A ridge of hydrophobic side chains bordered by lysines and a glutamate poses a double problem for a binder, which must cover the nonpolar surface while leaving the charges either paired or in water. The largely helical site considered here, on a DUF3310 domain-containing protein from Staphylococcus, had just that character.

The target sequence: MALIKDLNIGDLVSFEYPIMSGEEVIGEITELYYDVMKATVYDGIDTYHIDNALDITIINPAETVREQHYQSHRDNGIDLIDFWHMQMSEEEFQGAMKSQISKYAVRLGRKDDKVKELNKIIDYAERYKEKLQQEGK

The starting design, an 83-residue minibinder: SKERRSSDEEDELIEALLKLAEILLEILNLLGKLTPEAQEAAERFLDYVDEYERKLNRGDDSDDDSEEKILEAFINFIVVFIN

A model of the two together, with the target as the first chain:
């Protein structure tokens, strides 16, 4: 279990959201506010606001990944999907993208504003498709 | 009753689902994974959309669970998509 004070921007983390729900979120720390012990996590579709009430696990510390992706992402405007693609094998990336899309799609029945949620999923899927097309697929 | 949701809102939802399904089929095709099972699941989803649209064209205003059926068929397609 990690506390907000132990996190760094670029860390890959996991946690259950809502608390104790069994529903796992995996994403990158994008903002840190040590003065109030809060952070934001982006999983490619949605942004989560987290604090020390959550049981946070660091999956991949930024020091290994930060040097590569932080400079490339920031300087070139590469979004998170592009960054993850550069860090994974092709098969791992395809699995991660399909799993992420499917997770949000199956939860649509529980959403009040289904069109808003669908538009976020559509945007993610379009970026994934464009990535595949750029690779000559 | 669906007095708080108009048919325009249902049409917007169905158009978004159709768009996402199209994108996901294109992704499967690009991956070389557009299997007969994936095509069949997509066609079942489209059949429910077509049935809904036919009911609208007939002026059939009976209250039913068309949205829930369409969403369920879409989720079944998603299960095949992830596989």
């Amino acid at each position: 279990m990690a506390l907000i004070k132990d996190l760094n921007i670029g860390d890959l983390v996991s946690f259950e959201y809502p608390i104790m729900s069994g529903e796992e979120v995996i994403g990158e720390i994008t903002e840190l506010y040590y003065d109030v012990m809060k952070a934001t996590v982006y999983d490619g579709i949605d942004t989560y606001h987290i604090d020390n009430a959550l049981d946070i696990t660091i999956i991949n510390p930024a020091e290994t990944v930060r040097e590569q992706h932080y400079q490339s992402h920031r300087d070139n405007g590469i979004d998170l999907i592009d960054f993850w693609h550069m860090q994974m094998s092709e098969e791992e990336f395809q699995g991660a993208m399909k799993s992420q899309i499917s997770k949000y799609a199956v939860r649509l029945g529980r959403k009040d504003d289904k069109v808003k949620e669908l538009n976020k999923i559509i945007d993610y899927a379009e970026r994934y498709k464009e990535k595949l097309q750029q690779e000559g697929k | 009753s669906k007095e708080r949701r108009s048919s325009d809102e249902e049409d917007e939802l169905i158009e978004a689902l159709l768009k996402l399904a199209e994108i996901l089929l294109e992704i499967l095709n690009l991956l070389g994974k557009l299997t007969p099972e994936a095509q069949e699941a997509a066609e079942r989803f489209l059949d429910y959309v077509d049935e809904y649209e036919r009911k609208l064209n007939r002026g059939d205003d009976s209250d039913d669970d068309s949205e829930e059926k369409i969403l369920e068929a879409f989720i079944n397609f998603i299960v095949v998509f992830i596989n």

All structures and binding effects described here were predicted, and experiments might show something different.

The binder met the target with its first and third helices. A script chose replacements in the binder and applied each set to the current lead, which at the outset was the starting design.

The first mutant was K33R+I78T. Lys33, in a binder loop, sat near the like charge of target Lys98, while Ile78 on helix 3 rested against target Ser102 and Ala105. The pair was predicted to be about neutral and was not kept. Arg33 preserved the charge mismatch. Thr78 still touched Ala105 and made a backbone hydrogen bond with Ser102, which may have offset the lost nonpolar contact.

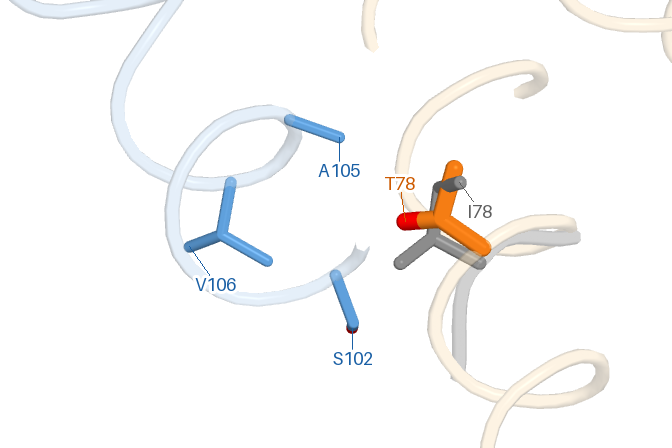
I78T beside target Ser102, Ala105 and Val106, with the old side chain in gray, the new one in orange and target residues in blue. These views use one predicted model apiece and draw its polar contacts as dashes; the discussion ignores those that don't recur across predictions.

L24A+I75T shortened two hydrophobic side chains: Leu24 on helix 1, which touched target Ile101, and Ile75 on helix 3, which touched target Val106. Predicted affinity decreased. Neither new residue stayed in contact with the target, so less buried nonpolar surface was a plausible cause.

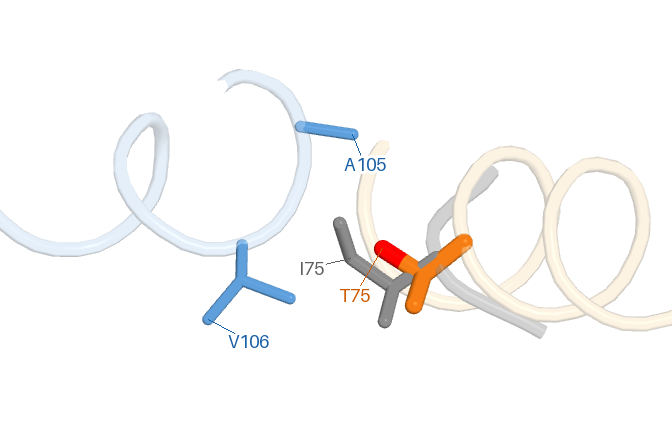
I75T with target Ala105 and Val106.

In K19R+L71I+I82L, each replacement stayed within its chemical class. Lys19 on helix 1 had touched target Ile122 and formed a salt bridge with Glu126; on helix 3, Leu71 had met target Lys114 and Ile82 target Ser102. This mutant was predicted to bind worse. Ile71 added target Leu108 and Leu82 added target Lys98, but contacts with target Gln94, Ile101 and Val106 were lost elsewhere. Arg19 kept the salt bridge while approaching target Lys129, so repulsion and shifted packing may both have contributed.

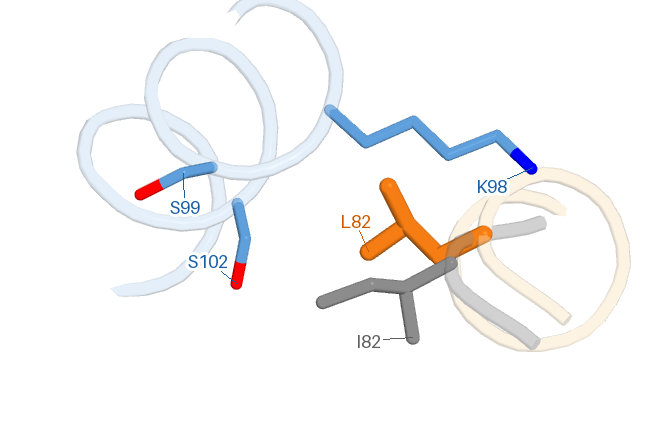
I82L near target Lys98, Ser99 and Ser102.

L24F+E26F put two aromatic rings on helix 1, replacing the leucine against target Ile101 and the glutamate paired with target Lys129. Predicted affinity fell sharply. Phe24 reached both Ile101 and Ala125 of the target, and Phe26 lay against Lys129 with no charge to offer it. Binder residues Ile27, Leu30 and Leu31 each lost a contact, suggesting that the added bulk disturbed the seating of the helix.

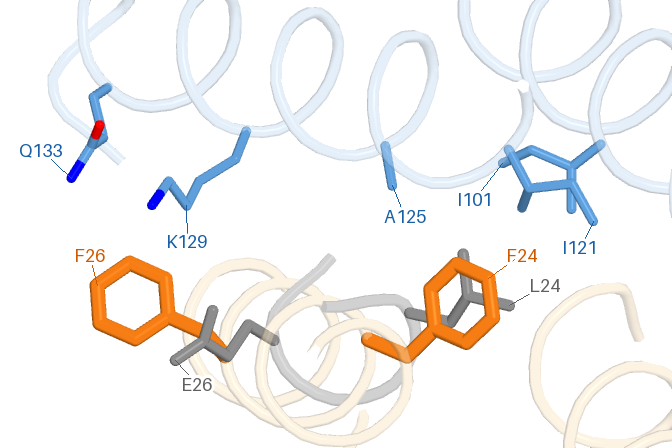
L24F+E26F among target Ile101, Ile121, Ala125, Lys129 and Gln133.

Next came L20F+L30M+E67D. On helix 1, Leu20 had touched target Ile121 and Ile122, and Leu30 target Leu132, Gln133 and Lys137. Glu67 on helix 3 had formed a salt bridge with target Lys114. The result was expected to be a much weaker binder. Phe20 gained target Ile101, Met30 gained target Lys129 and the binder's Phe74 joined the interface, but the shorter Asp67 lost the salt bridge, and Leu24, Leu31 and Ile75 of the binder lost contacts. Reaching new neighbors apparently did not amount to fitting them well.

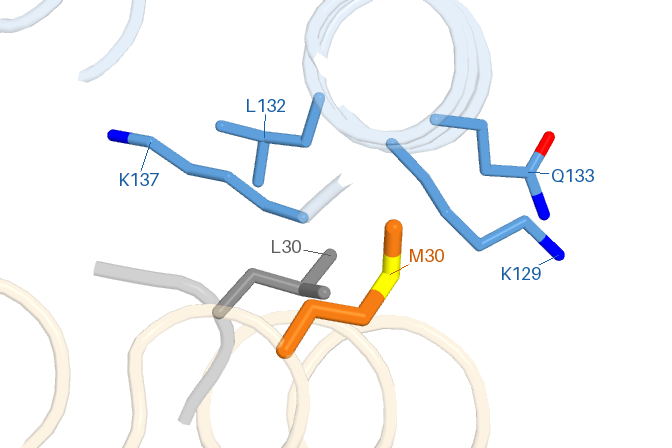
L30M with target Lys129, Leu132, Gln133 and Lys137.

L20Y+I75S introduced hydroxyl groups where Leu20 met target Ile121 and Ile122 and where Ile75 met target Val106. The combination was predicted to be strongly deleterious, and the binder could not be placed reliably on the target. Crowding by tyrosine and the loss of hydrophobic surface at serine were both possible causes.

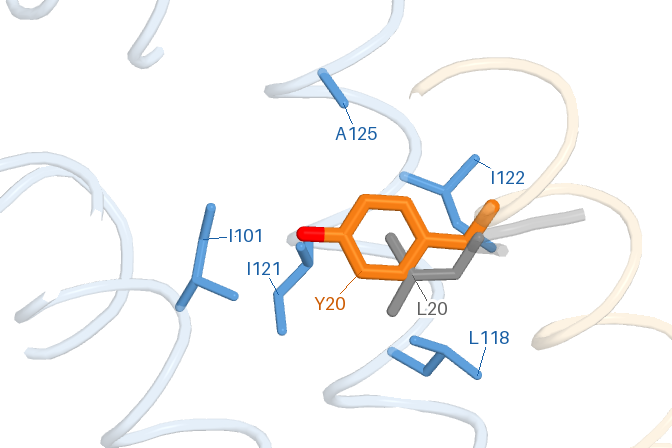
L20Y and target Ile101, Leu118, Ile121, Ile122 and Ala125.

E12V+L30I+L31P altered both ends of the contact strip on helix 1. Glu12 had touched target Val115, Leu30 the target's Leu132, Gln133 and Lys137, and Leu31 the target's Gln94 and Leu132. Predicted affinity fell. Val12 kept its contact, but Ile30 no longer reached Lys137, Pro31 had no lasting partner, and the salt bridge to target Glu126 disappeared. Proline lacks a backbone hydrogen-bond donor and may have distorted the end of the helix.

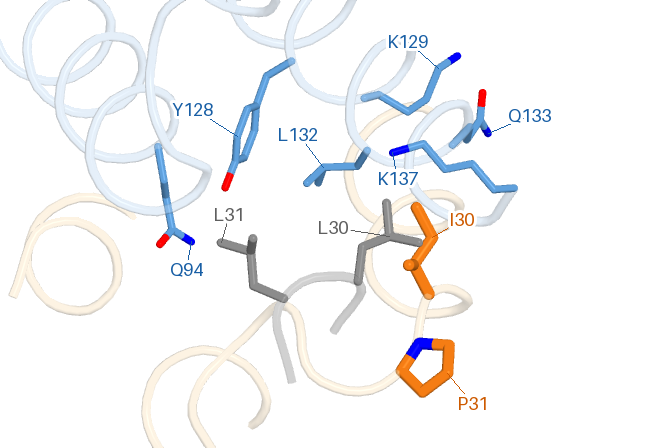
L30I+L31P near target Gln94, Leu132, Gln133 and Lys137.

I78Q+F81Y made helix 3 more polar. Ile78 had lain against target Ser102 and Ala105, while Phe81 touched target Lys98 and Ile101 and made a backbone hydrogen bond with that lysine. The mutant was predicted to bind worse. Gln78 gained a hydrogen bond to Ser102, but Tyr81 lost both its hydrogen bond and its contact with Ile101. The new bond probably did not repay those losses and the cost of taking polar groups out of water.

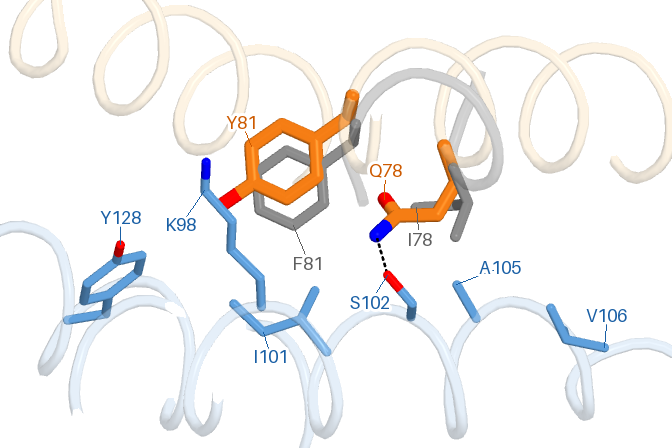
I78Q+F81Y beside target Lys98, Ile101, Ser102 and Ala105.

L24N+I27T+E67K changed the leucine facing target Ile101, the glutamate paired with target Lys114, and Ile27 on helix 1, which nestled among target Ala125, Tyr128, Lys129 and Leu132. Predicted affinity decreased greatly, and no dependable binding arrangement emerged. Two polar groups on a hydrophobic face and a positive charge opposite a lysine could each have done harm.

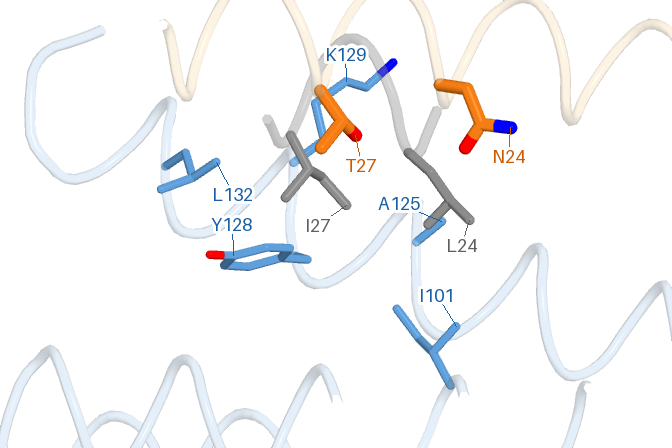
L24N+I27T with target Ile101, Ala125, Tyr128, Lys129 and Leu132.

Three helix 1 leucines were replaced in L13Q+L24V+L30Y. Leu13 had touched target Lys114 and Val115, Leu24 target Ile101, and Leu30 the patch around target Leu132. This was expected to be a far weaker binder. Its position on the target was too uncertain for contacts to explain the result.

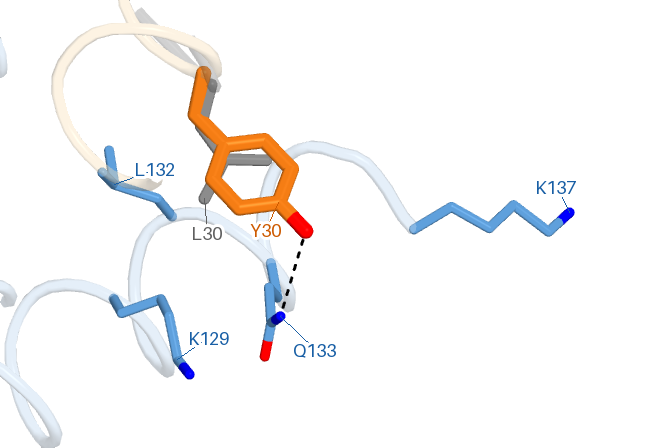
L30Y near target Lys129, Leu132, Gln133 and Lys137.

K19V+F81D removed one charge and added another. Lys19 had engaged target Ile122 and Glu126, and Phe81 target Lys98 and Ile101. The pair was predicted to be deleterious. Val19 kept Ile122 but could form no salt bridge, and Asp81 only grazed Lys98. An opposite charge near that lysine seemed a poor substitute for a ring covering nonpolar surface.

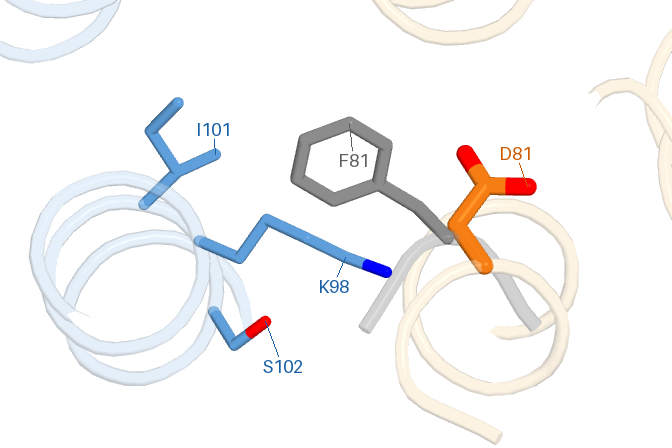
F81D with target Lys98, Ile101 and Ser102.

I27Y+L71F enlarged Ile27, between target Ala125, Tyr128, Lys129 and Leu132, and Leu71, beside target Lys114. Predicted affinity fell steeply. Although Phe71 gained target Leu108 and Gly109, Tyr27 retained only Tyr128, and the binder's Phe81 left target Ile101. The tyrosine probably could not fit the hollow that isoleucine had occupied.

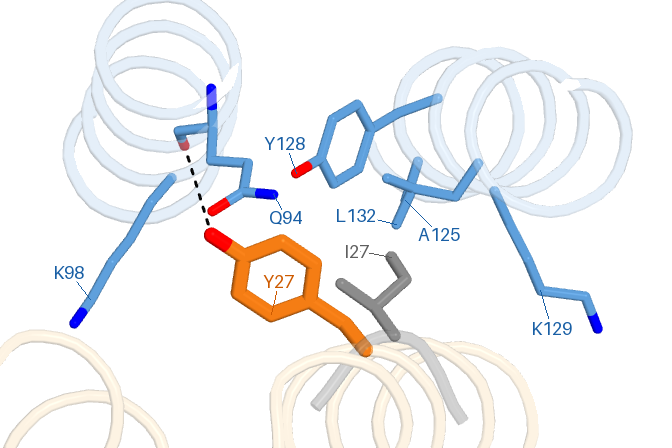
I27Y among target Ala125, Tyr128, Lys129 and Leu132.

I27Q+L31F+E67D placed an amide in that same hollow, enlarged the leucine touching target Gln94 and Leu132, and shortened the acid paired with target Lys114. The mutant was predicted to bind much worse, with no trustworthy model of the complex. Burying glutamine without hydrogen-bond partners may have been part of the cost.

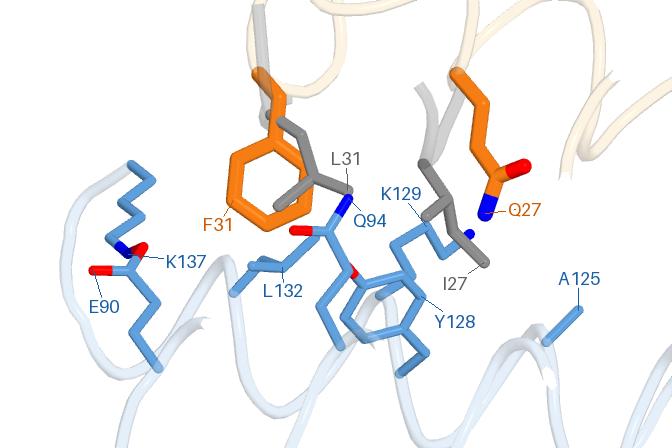
I27Q+L31F near target Gln94, Ala125, Tyr128, Lys129 and Leu132.

L17T+I23A+E67I trimmed two helix 1 residues, Leu17 against target Leu118 and Ile23 against target Ala125 and Glu126, and removed the charge facing target Lys114. Predicted affinity decreased. Thr17 still touched Leu118, but Ala23 scarcely reached its neighbors and Ile67 made no persistent contact. The salt bridge from binder Lys19 to Glu126 also went, so thinner packing and lost charge pairs were both likely contributors.

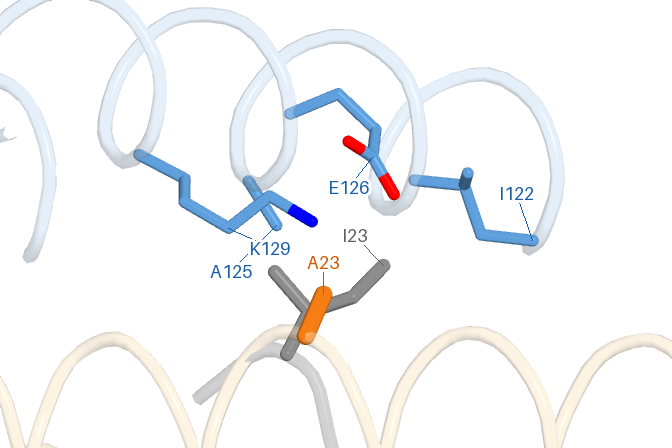
I23A with target Ile122, Ala125, Glu126 and Lys129.

E26N+E67L+N83D neutralized the glutamates paired with target Lys129 and Lys114 and changed the binder's terminal Asn83, which just brushed target Lys98. The set was predicted to be deleterious. Asn26 made only glancing contact with Lys129, and neither Leu67 nor Asp83 held on to the target. Losing the salt bridges was the simplest explanation. The starting design remained the current lead.

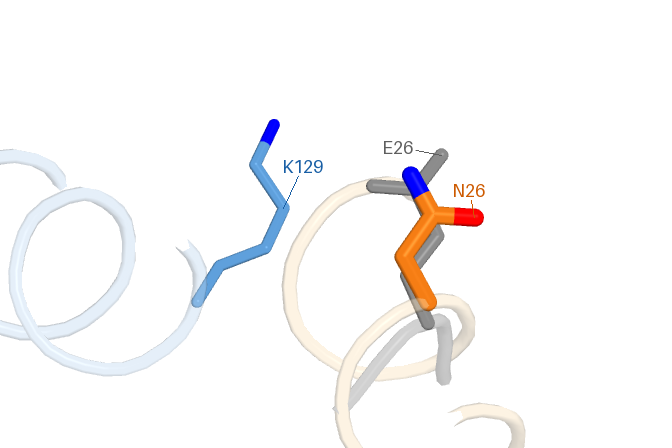
E26N beside target Lys129.

L17A+L20T shrank two leucines a turn apart on helix 1, the first touching target Leu118 and the second target Ile121 and Ile122. Predicted affinity rose, and this mutant became the current lead. Ala17 only skimmed Leu118 and Thr20 kept just Ile121, but the binder's Leu13 now reached Leu118 and its Phe74 settled against target Leu108 and Leu118. Smaller side chains may have let the helices seat differently, outweighing contacts lost at binder positions 24, 30 and 31. The two replacements could not be credited separately.

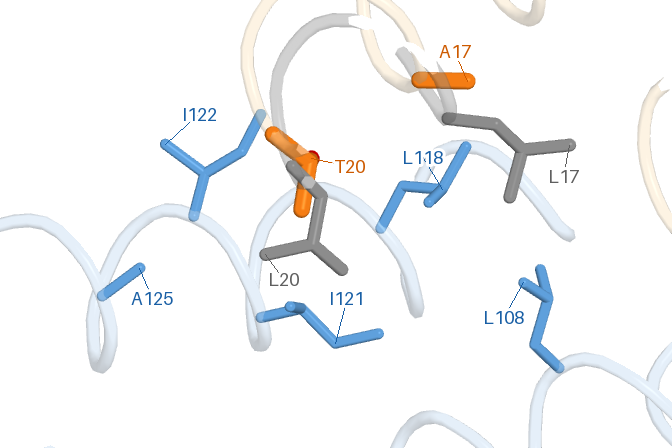
L17A+L20T with target Leu108, Leu118, Ile121, Ile122 and Ala125.

L13I+T20V+I23L was built on that background, where Leu13 touched target Lys114, Val115 and Leu118, Thr20 target Ile121, and Ile23 target Ala125, Glu126 and Lys129. It was expected to be a stronger binder, and all three replacements passed into the current lead. Val20 and Leu23 each added target Ile122, and binder Ile75 gained target Ala105. Meanwhile Ile13 kept only Lys114, binder Glu12 left Val115, and the salt bridge to Glu126 was lost. Valine resembles threonine with a methyl in place of the hydroxyl, so better nonpolar coverage of Ile122 with little added bulk was a plausible reason for the gain.

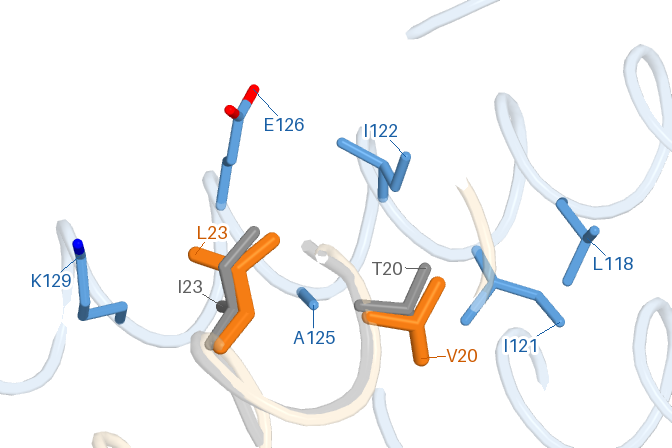
T20V+I23L among target Ile121, Ile122, Ala125, Glu126 and Lys129.

K19E+I27R+L71I reversed the charge beside target Ile122, put arginine in place of the isoleucine lodged by target Tyr128 and Leu132, and reshaped the leucine against target Lys114. Predicted affinity fell far below that of the current lead, and the mutant was dropped. No reliable placement was found, but a long, positive side chain was probably ill suited to a largely nonpolar hollow edged by target Lys129.

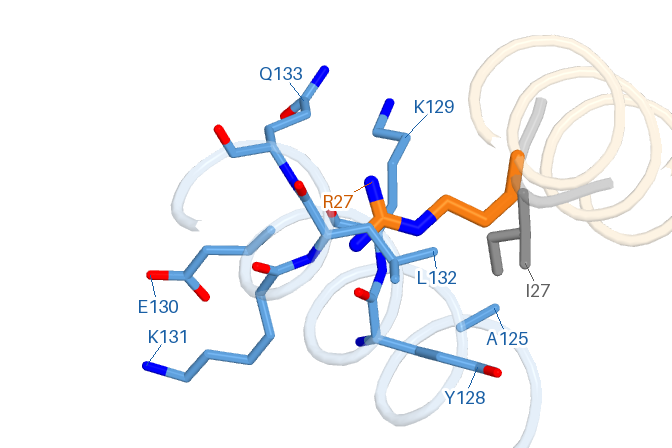
I27R laid onto the earlier design's pose, with target Ala125, Tyr128, Lys129 and Leu132.

I27F+L30E+L31Q changed three binder residues that converged on target Leu132, with Ile27 also meeting target Ala125, Tyr128 and Lys129, and Leu30 target Lys137. The set was predicted to be highly deleterious and was not carried forward. The bound arrangement was uncertain, though an oversized ring and two polar side chains could well have dismantled this hydrophobic cluster.

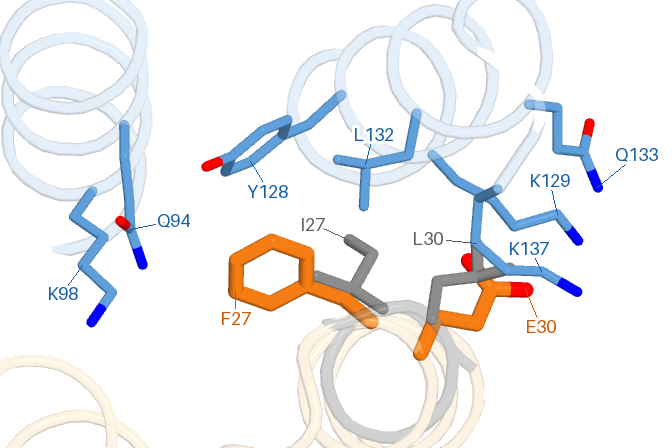
I27F+L30E near target Tyr128, Lys129, Leu132, Gln133 and Lys137.

The best design overall carried L13I+L17A+L20V+I23L. It was predicted to bind far better than the start, with a confidently modelled interface.

Its sequence: SKERRSSDEEDEIIEAALKVAELLLEILNLLGKLTPEAQEAAERFLDYVDEYERKLNRGDDSDDDSEEKILEAFINFIVVFIN

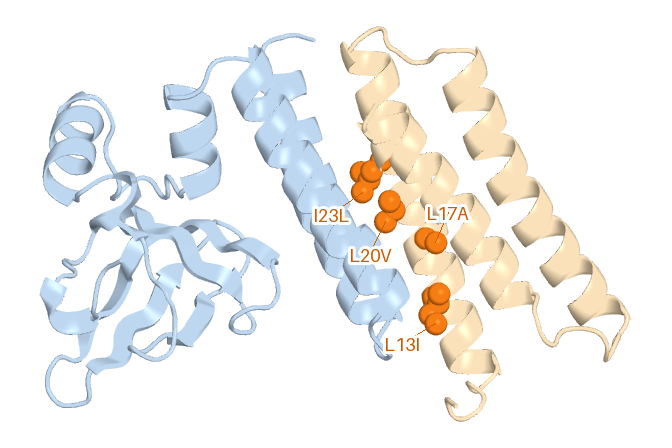
The whole final complex, with the target in pale blue, the binder in pale orange and side chains that differ from the start as orange spheres.

For this target, the predictions favored a closely fitted aliphatic stripe along binder helix 1: a small Ala17 opposite target Leu118, a compact Val20 on target Ile121 and Ile122, and Leu23 reaching from Ile122 to Lys129. Farther along, Ile27 filled the hollow by target Tyr128, and Leu30 and Leu31 covered target Leu132. Helix 3 supplied the aromatic rings, with Phe74 on target Leu108 and Leu118 and Phe81 on target Ile101 and Tyr128. At the edge, Glu26 paired with target Lys129. The predictions also favored keeping the binder's Leu24 and Glu67, since every mutant that changed them fared worse, although the final contacts did not explain why.

The features to avoid were aromatic bulk at binder position 20, polar, charged or aromatic replacements for Ile27, proline at 31 and more polar side chains at 81. Each was tested only alongside other replacements, so these warnings remain inferences. The most consistent concerned Ile27, as every mutant that replaced it was predicted to bind far worse.